# Side-chain replacements in a minibinder against a Terrisporobacter OB-fold protein

An arginine on a strand of the target, an OB-fold protein from Terrisporobacter, offered a binder both backbone hydrogen bonds and a long side chain to rest against. Tyrosines, lysines and a second arginine lay elsewhere in the site. The starting minibinder, 69 residues long, met this surface with a short strand, two helices and adjoining loops.

Target sequence: MFIVLIFISDIFSLSKNVKIEIDVDKLLDAYKKSEYWSDKKYEGKYIKLKAIIWHIDLDEKNNTLSIKLKGNDTYKLEATAYDITPRCIEYIENMYEGKDITIYGNFDREENKFIIYMRYFK

Starting binder sequence: NPDFQIAMLPGMTPEENLELIIDVIQEEVEDFAEKQGGPATPEQIQEIAEEVMEVAAEAFEAHEARAAQ

Computed backbone of the complex, before any changes:
Amino acid sequence: MFIVLIFISDIFSLSKNVKIEIDVDKLLDAYKKSEYWSDKKYEGKYIKLKAIIWHIDLDEKNNTLSIKLKGNDTYKLEATAYDITPRCIEYIENMYEGKDITIYGNFDREENKFIIYMRYFK
Amino acid sequence: NPDFQIAMLPGMTPEENLELIIDVIQEEVEDFAEKQGGPATPEQIQEIAEEVMEVAAEAFEAHEARAAQ
Repeated sequence: MFIVLIFISDIFSLSKNVKIEIDVDKLLDAYKKSEYWSDKKYEGKYIKLKAIIWHIDLDEKNNTLSIKLKGNDTYKLEATAYDITPRCIEYIENMYEGKDITIYGNFDREENKFIIYMRYFK
Repeated sequence: NPDFQIAMLPGMTPEENLELIIDVIQEEVEDFAEKQGGPATPEQIQEIAEEVMEVAAEAFEAHEARAAQ
């Protein structure tokens, strides 16, 4: 059993973790201008991304959630969570095409596909 | 019923998982304060932290169970 004791004073005294916050339009614009410099800034980084759900794929056999996010003609975006819980499966019922989603996770790019490995989303 | 979800990634260390939990608590507290129009009280922070730890514990157990297969 995983139990973590966290006291309010510990939360207050900790520095907020630095993460890169970006919306999809800014990310797409950056990559349009320079894939090389955008990779240096974003690839492998933990990011906070605000996006719009385009399609939801639940692979129940492997308990894997994949969300295609609204991109553009050049770049496709997909966010993936592994080992999802029954609570997460119930949560997916609140998701639909066109809904705003905020995703925190590790960013990677393979050619014209952006992949976010989701750690926390809402 | 929380309005967020947590997922674990393969290969994360216990330290990385703890950092995630703390980060989520901070984000949820900030979002809560914004929605109510003022800072969260210590009691509100404690309630949020307990909820985050419950969701994280479930995610960790699911991850550990599948890794053992």

All structures and outcomes were computed, and none was measured in a laboratory. Each mutant was compared with the parent sequence, meaning the best design up to that point.

## 1. Q5D and E28V

Together, Q5D and E28V were predicted to be strongly deleterious. Binder Gln5 had paired its backbone with target Phe121, while Glu28, on the first helix, had hydrogen-bonded to target Tyr120 and formed a salt bridge with Lys122. Valine can make neither side-chain bond, but the mutant could not be placed reliably, leaving the cause uncertain.

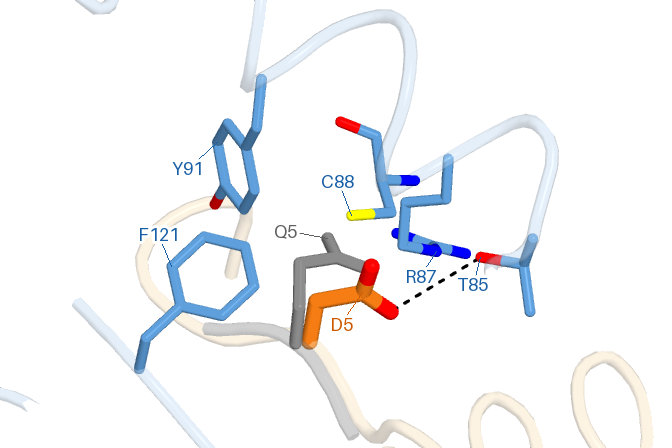
Q5D is shown near target Arg87, Tyr91 and Phe121, with the old side chain gray, the new one orange and target residues blue. Throughout, dashed lines are the polar contacts of just the one model drawn; the text follows the consensus of the predictions, so the two can differ.

## 2. A7F and D23E

Computed binding went up with A7F and D23E, and both were carried forward. On the binder strand, Phe7 kept alanine's backbone bonds to target Arg119 and added packing against Ala81, Ile84, Cys88, Met118 and Phe121, a largely nonpolar patch suited to an aromatic ring. Binder Glu23 preserved the bonds to target Lys19 and Tyr46 while also reaching Asn17 and Tyr104. Either replacement could explain the gain.

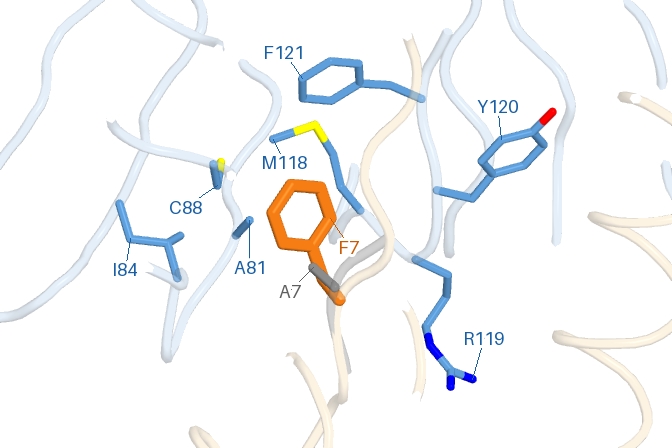
A7F is shown among target Ala81, Ile84, Cys88, Met118 and Phe121.

## 3. Q5M and E58D

The mutant carrying Q5M and E58D was expected to be a stronger binder and became the parent sequence. Binder Met5 retained glutamine's contacts with target Cys88, Tyr91 and Phe121 and regained one with Arg87. Methionine's less polar side chain may suit these neighbours. On the binder's second helix, Asp58 maintained the salt bridge to target Arg87.

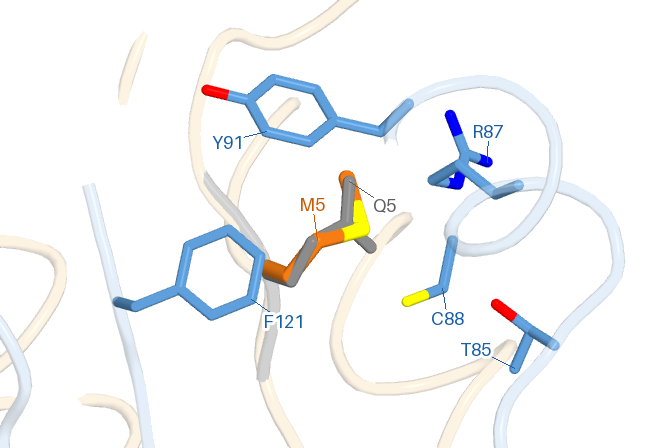
Q5M is shown beside target Arg87, Cys88, Tyr91 and Phe121.

## 4. E28D and V55N

With E28D and V55N, the modelled interaction became much weaker. Binder Glu28 had hydrogen-bonded to target Tyr120, and binder Val55 had rested against target Arg87. A shorter acid or a polar substitute for valine might disturb these contacts, but no dependable structure emerged to confirm this.

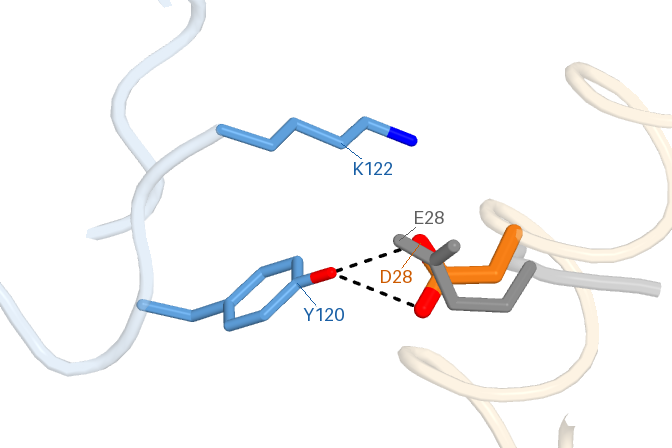
E28D is shown with target Tyr120 and Lys122.

## 5. E19N, Q26M and V29K

The combination of E19N, Q26M and V29K was predicted to be neutral and was not retained. Along the binder's first helix, Asn19 lost a backbone hydrogen bond to target Asn17, and Met26 exchanged a bond to the target Ile11 backbone for packing against Phe12. Binder Lys29 touched target Phe12 as valine had. These positions appeared tolerant, although opposing effects could have cancelled.

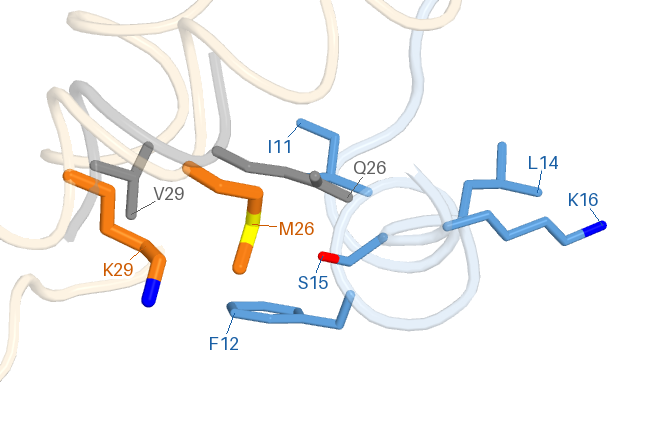
Q26M and V29K are shown near target Ile11 and Phe12.

## 6. M8L and A62H

Computed binding fell sharply with M8L and A62H. Binder Met8 had only grazed the target, and leucine made no lasting contact. Binder His62 reached further than alanine, bonding to the target Ile84 backbone and touching Thr85, but binder His63 and Arg66 lost hydrogen bonds to target Asp83 and Asn62, respectively. The larger ring may have displaced its neighbours.

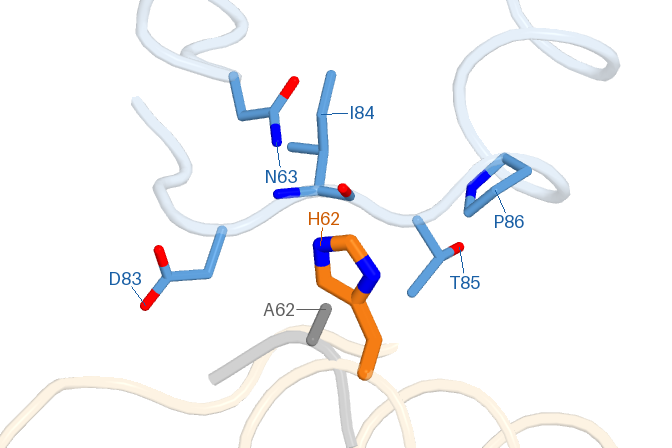
A62H is shown beside target Asp83, Ile84 and Thr85.

## 7. E23A, V24T and E28N

A much weaker binder was expected from E23A, V24T and E28N. Alanine removed binder Glu23's bonds to target Asn17, Lys19 and Tyr46, and binder Glu27 lost its salt bridge to target Lys48. Binder Thr24 and Asn28 preserved the contacts with target Tyr120, so the lost polar network was the most visible explanation, though an unproven one.

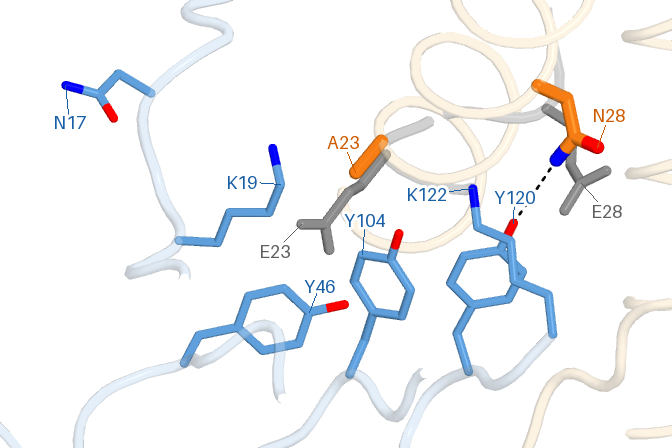
E23A and E28N are shown with target Asn17, Lys19, Tyr46 and Tyr120.

## 8. I6W and E27Q

Introducing I6W and E27Q greatly weakened the modelled interaction. Binder Ile6 had made little contact, whereas Glu27 had formed salt bridges with target Lys19, Lys48 and Lys122. Removing the charge among these lysines was plausibly costly, but without a reliable model of the complex, the bulky tryptophan could not be excluded.

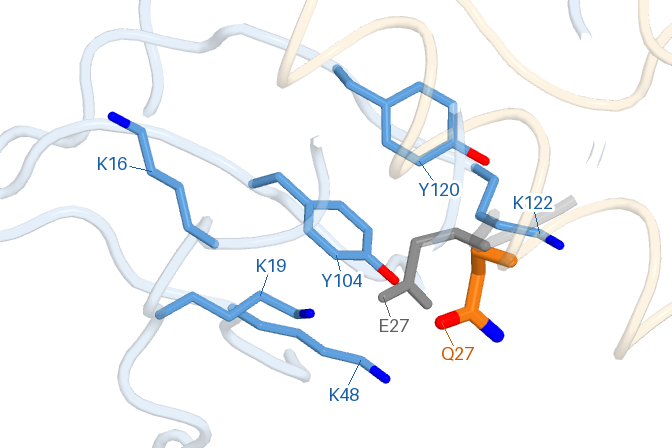
E27Q is shown among target Lys19, Lys48, Tyr104 and Lys122.

## 9. M5Q and E23D

The reversions M5Q and E23D were together predicted to be deleterious. Binder Gln5 touched the same residues as methionine, while Asp23 still bonded to target Lys19 and Tyr46 but no longer reached target Asn17. The result suggested a preference for the longer acid, the less polar strand residue, or both.

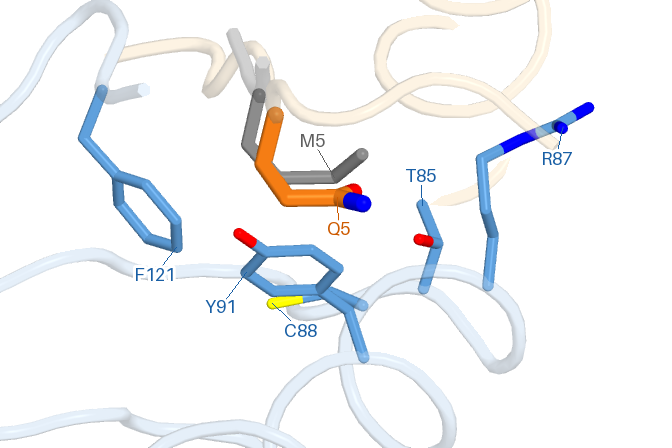
M5Q is shown beside target Cys88, Tyr91 and Phe121.

## 10. V24I and P42L

After V24I and P42L, computed binding went down. Binder positions 24 and 42 still lay against target Tyr120 and Ile8, respectively. Packing shifted along the target's amino-terminal segment, and binder Leu9 left target Tyr82, but these contacts gave no clear explanation.

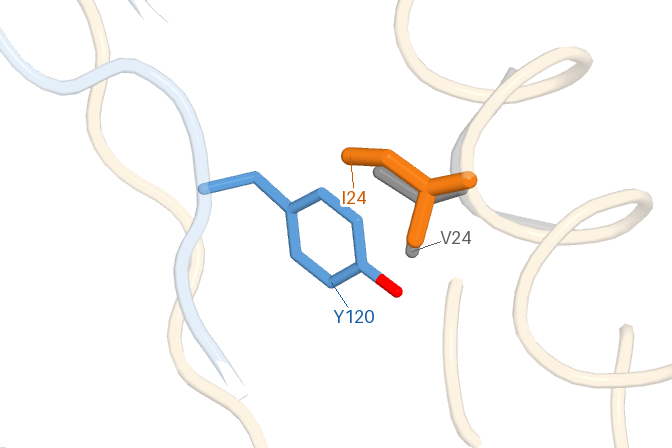
V24I is shown with target Tyr120.

## 11. D3H, L20A and V24A

The mutant with D3H, L20A and V24A was expected to be a far weaker binder. Binder His3 kept the backbone bond to target Tyr91, and the alanines still touched target Arg119 and Tyr120. Their methyl groups presumably covered less of those large side chains than leucine and valine had.

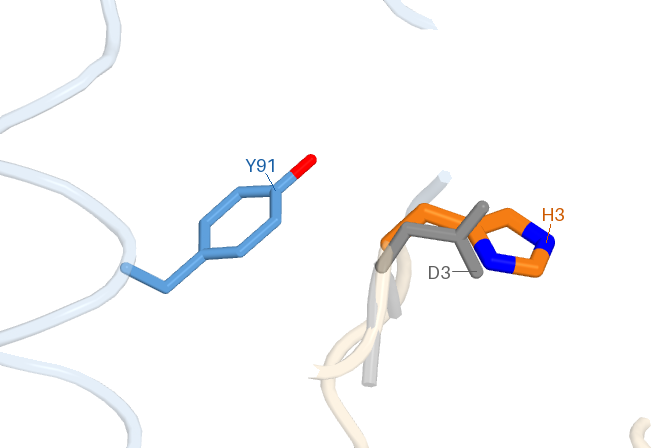
D3H is shown with target Tyr91.

## 12. P2S, D58E and A62V

Jointly, P2S, D58E and A62V were predicted to be beneficial, and all entered the parent sequence. Binder Ser2 hydrogen-bonded to target Arg87, which proline had only brushed, and the restored Glu58 kept its salt bridge there. Binder Val62 settled against target Asp83 and Thr85, perhaps filling space that alanine had left. Binder Asp3 lost its backbone bond to target Tyr91.

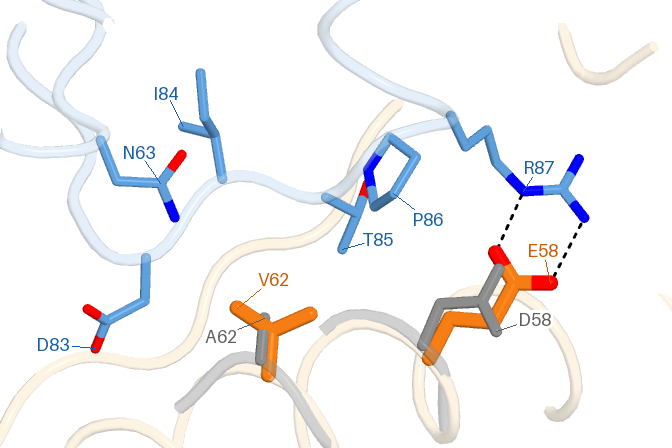
A62V and D58E are shown near target Asp83, Thr85 and Arg87.

## 13. L9V and E27P

The modelled interaction became far weaker with L9V and E27P. Shortening binder Leu9 removed contacts with target Tyr82 and Tyr117. Binder Pro27 still touched target Tyr120 but lacked glutamate's lysine salt bridges and its hydrogen bond to target Tyr104. Having no backbone amide hydrogen, proline may also have strained the helix.

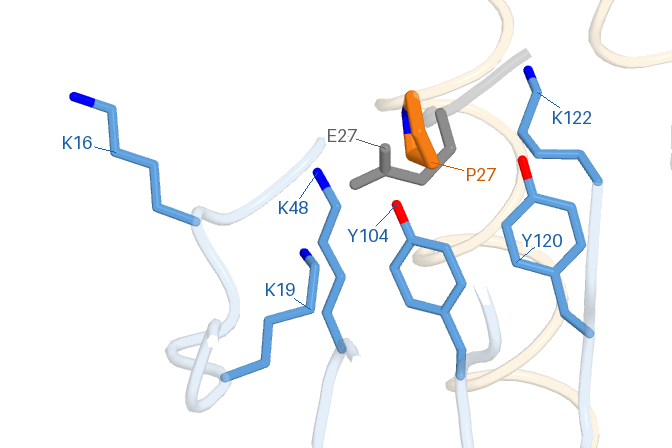
E27P is shown among target Lys19, Lys48, Tyr104, Tyr120 and Lys122.

## 14. F7M and M8I

F7M and M8I sent computed binding steeply down. Binder Met7 reached most of phenylalanine's partners but lost target Ile84 and a hydrogen bond to Arg119, suggesting that a flexible chain fitted the patch less well. Binder Ile8 remained marginal, like Met8, although an indirect effect on the loop was possible.

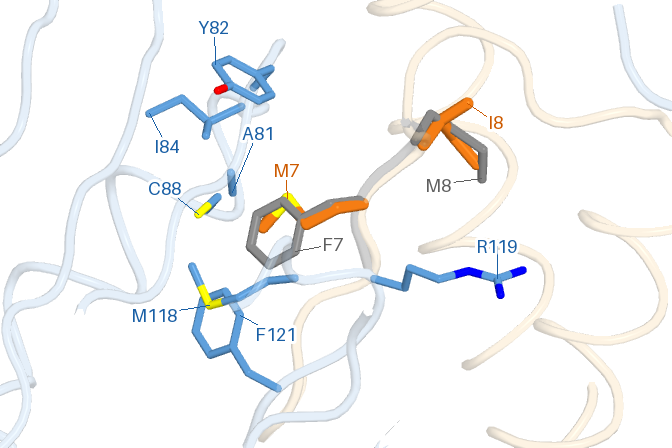
F7M and M8I are shown near target Tyr82, Ile84, Met118 and Arg119.

## 15. D3Y and H63R

The pair D3Y and H63R was predicted to be highly deleterious. Binder position 3 stayed at the fringe of the interface, while Arg63 lost histidine's hydrogen bond to target Asp83 despite its complementary charge. Binder Ser2 and Asn17 also lost bonds to target Arg87 and Arg119, respectively, suggesting a wider disturbance.

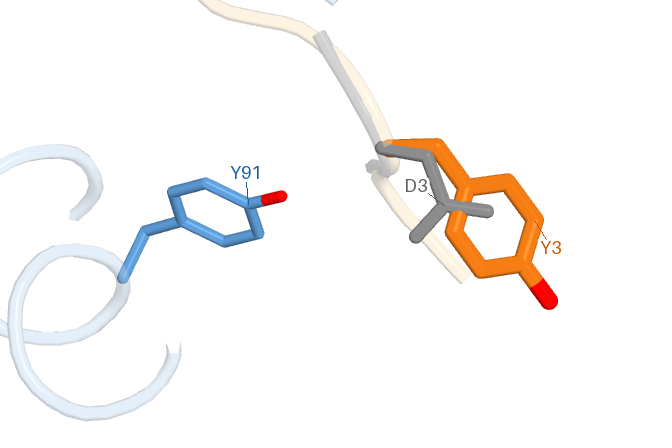
D3Y is shown with target Tyr91.

## 16. F4H, L20F and E23P

Computed binding dropped greatly with F4H, L20F and E23P. Binder His4 lost phenylalanine's contact with target Lys122, although Phe20 added packing against target Asn17 and Tyr46. Binder Pro23 gave up glutamate's bonds to those residues and to target Lys19, and may have distorted the first helix.

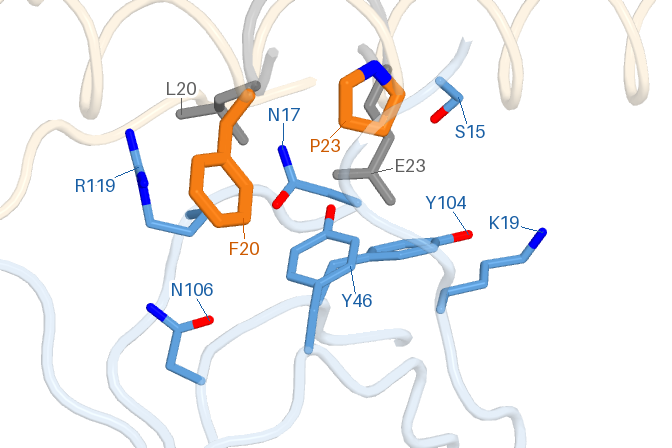
E23P and L20F are shown near target Asn17, Lys19, Tyr46 and Arg119.

## The resulting design and the target's preferences

Mutant 12 was the best design overall and was expected to be a much stronger binder than the start, from which it differed by P2S, Q5M, A7F, D23E and A62V.

Final binder sequence: NSDFMIFMLPGMTPEENLELIIEVIQEEVEDFAEKQGGPATPEQIQEIAEEVMEVAAEAFEVHEARAAQ

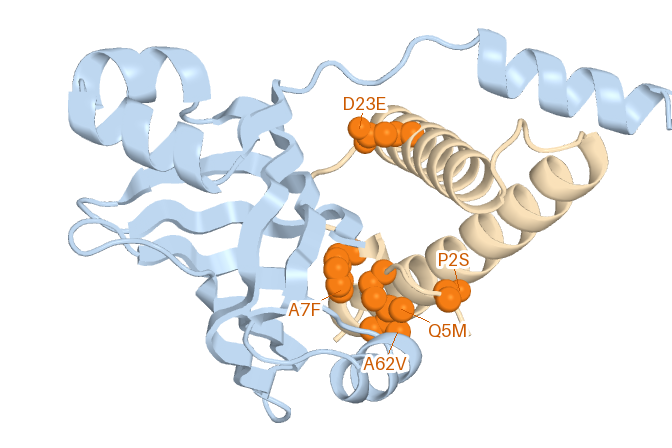
The final complex is shown with the target pale blue, the binder pale orange and the side chains that differ from the start as orange spheres.

Because replacements were always combined, preferences at single positions remained inferences. The predictions favored a binder strand paired with target Arg119 and Phe121, carrying methionine at position 5 and phenylalanine at position 7 for the nonpolar patch, followed by leucine at position 9. On the first helix, they favored glutamates at positions 23, 27 and 28 facing the target's lysines and tyrosines, with binder Leu20 and Val24 against target Arg119 and Tyr120. Target Arg87 was well matched by binder Ser2 and either acid at position 58, and target Asp83 by binder Val62 and His63.

The predictions disfavored mutants that shortened or neutralized those first-helix glutamates, put proline in their place, or replaced binder Met8 or Val24. Added bulk was favored only selectively: valine at position 62 belonged to an improved design, whereas histidine there accompanied the loss of neighbouring hydrogen bonds.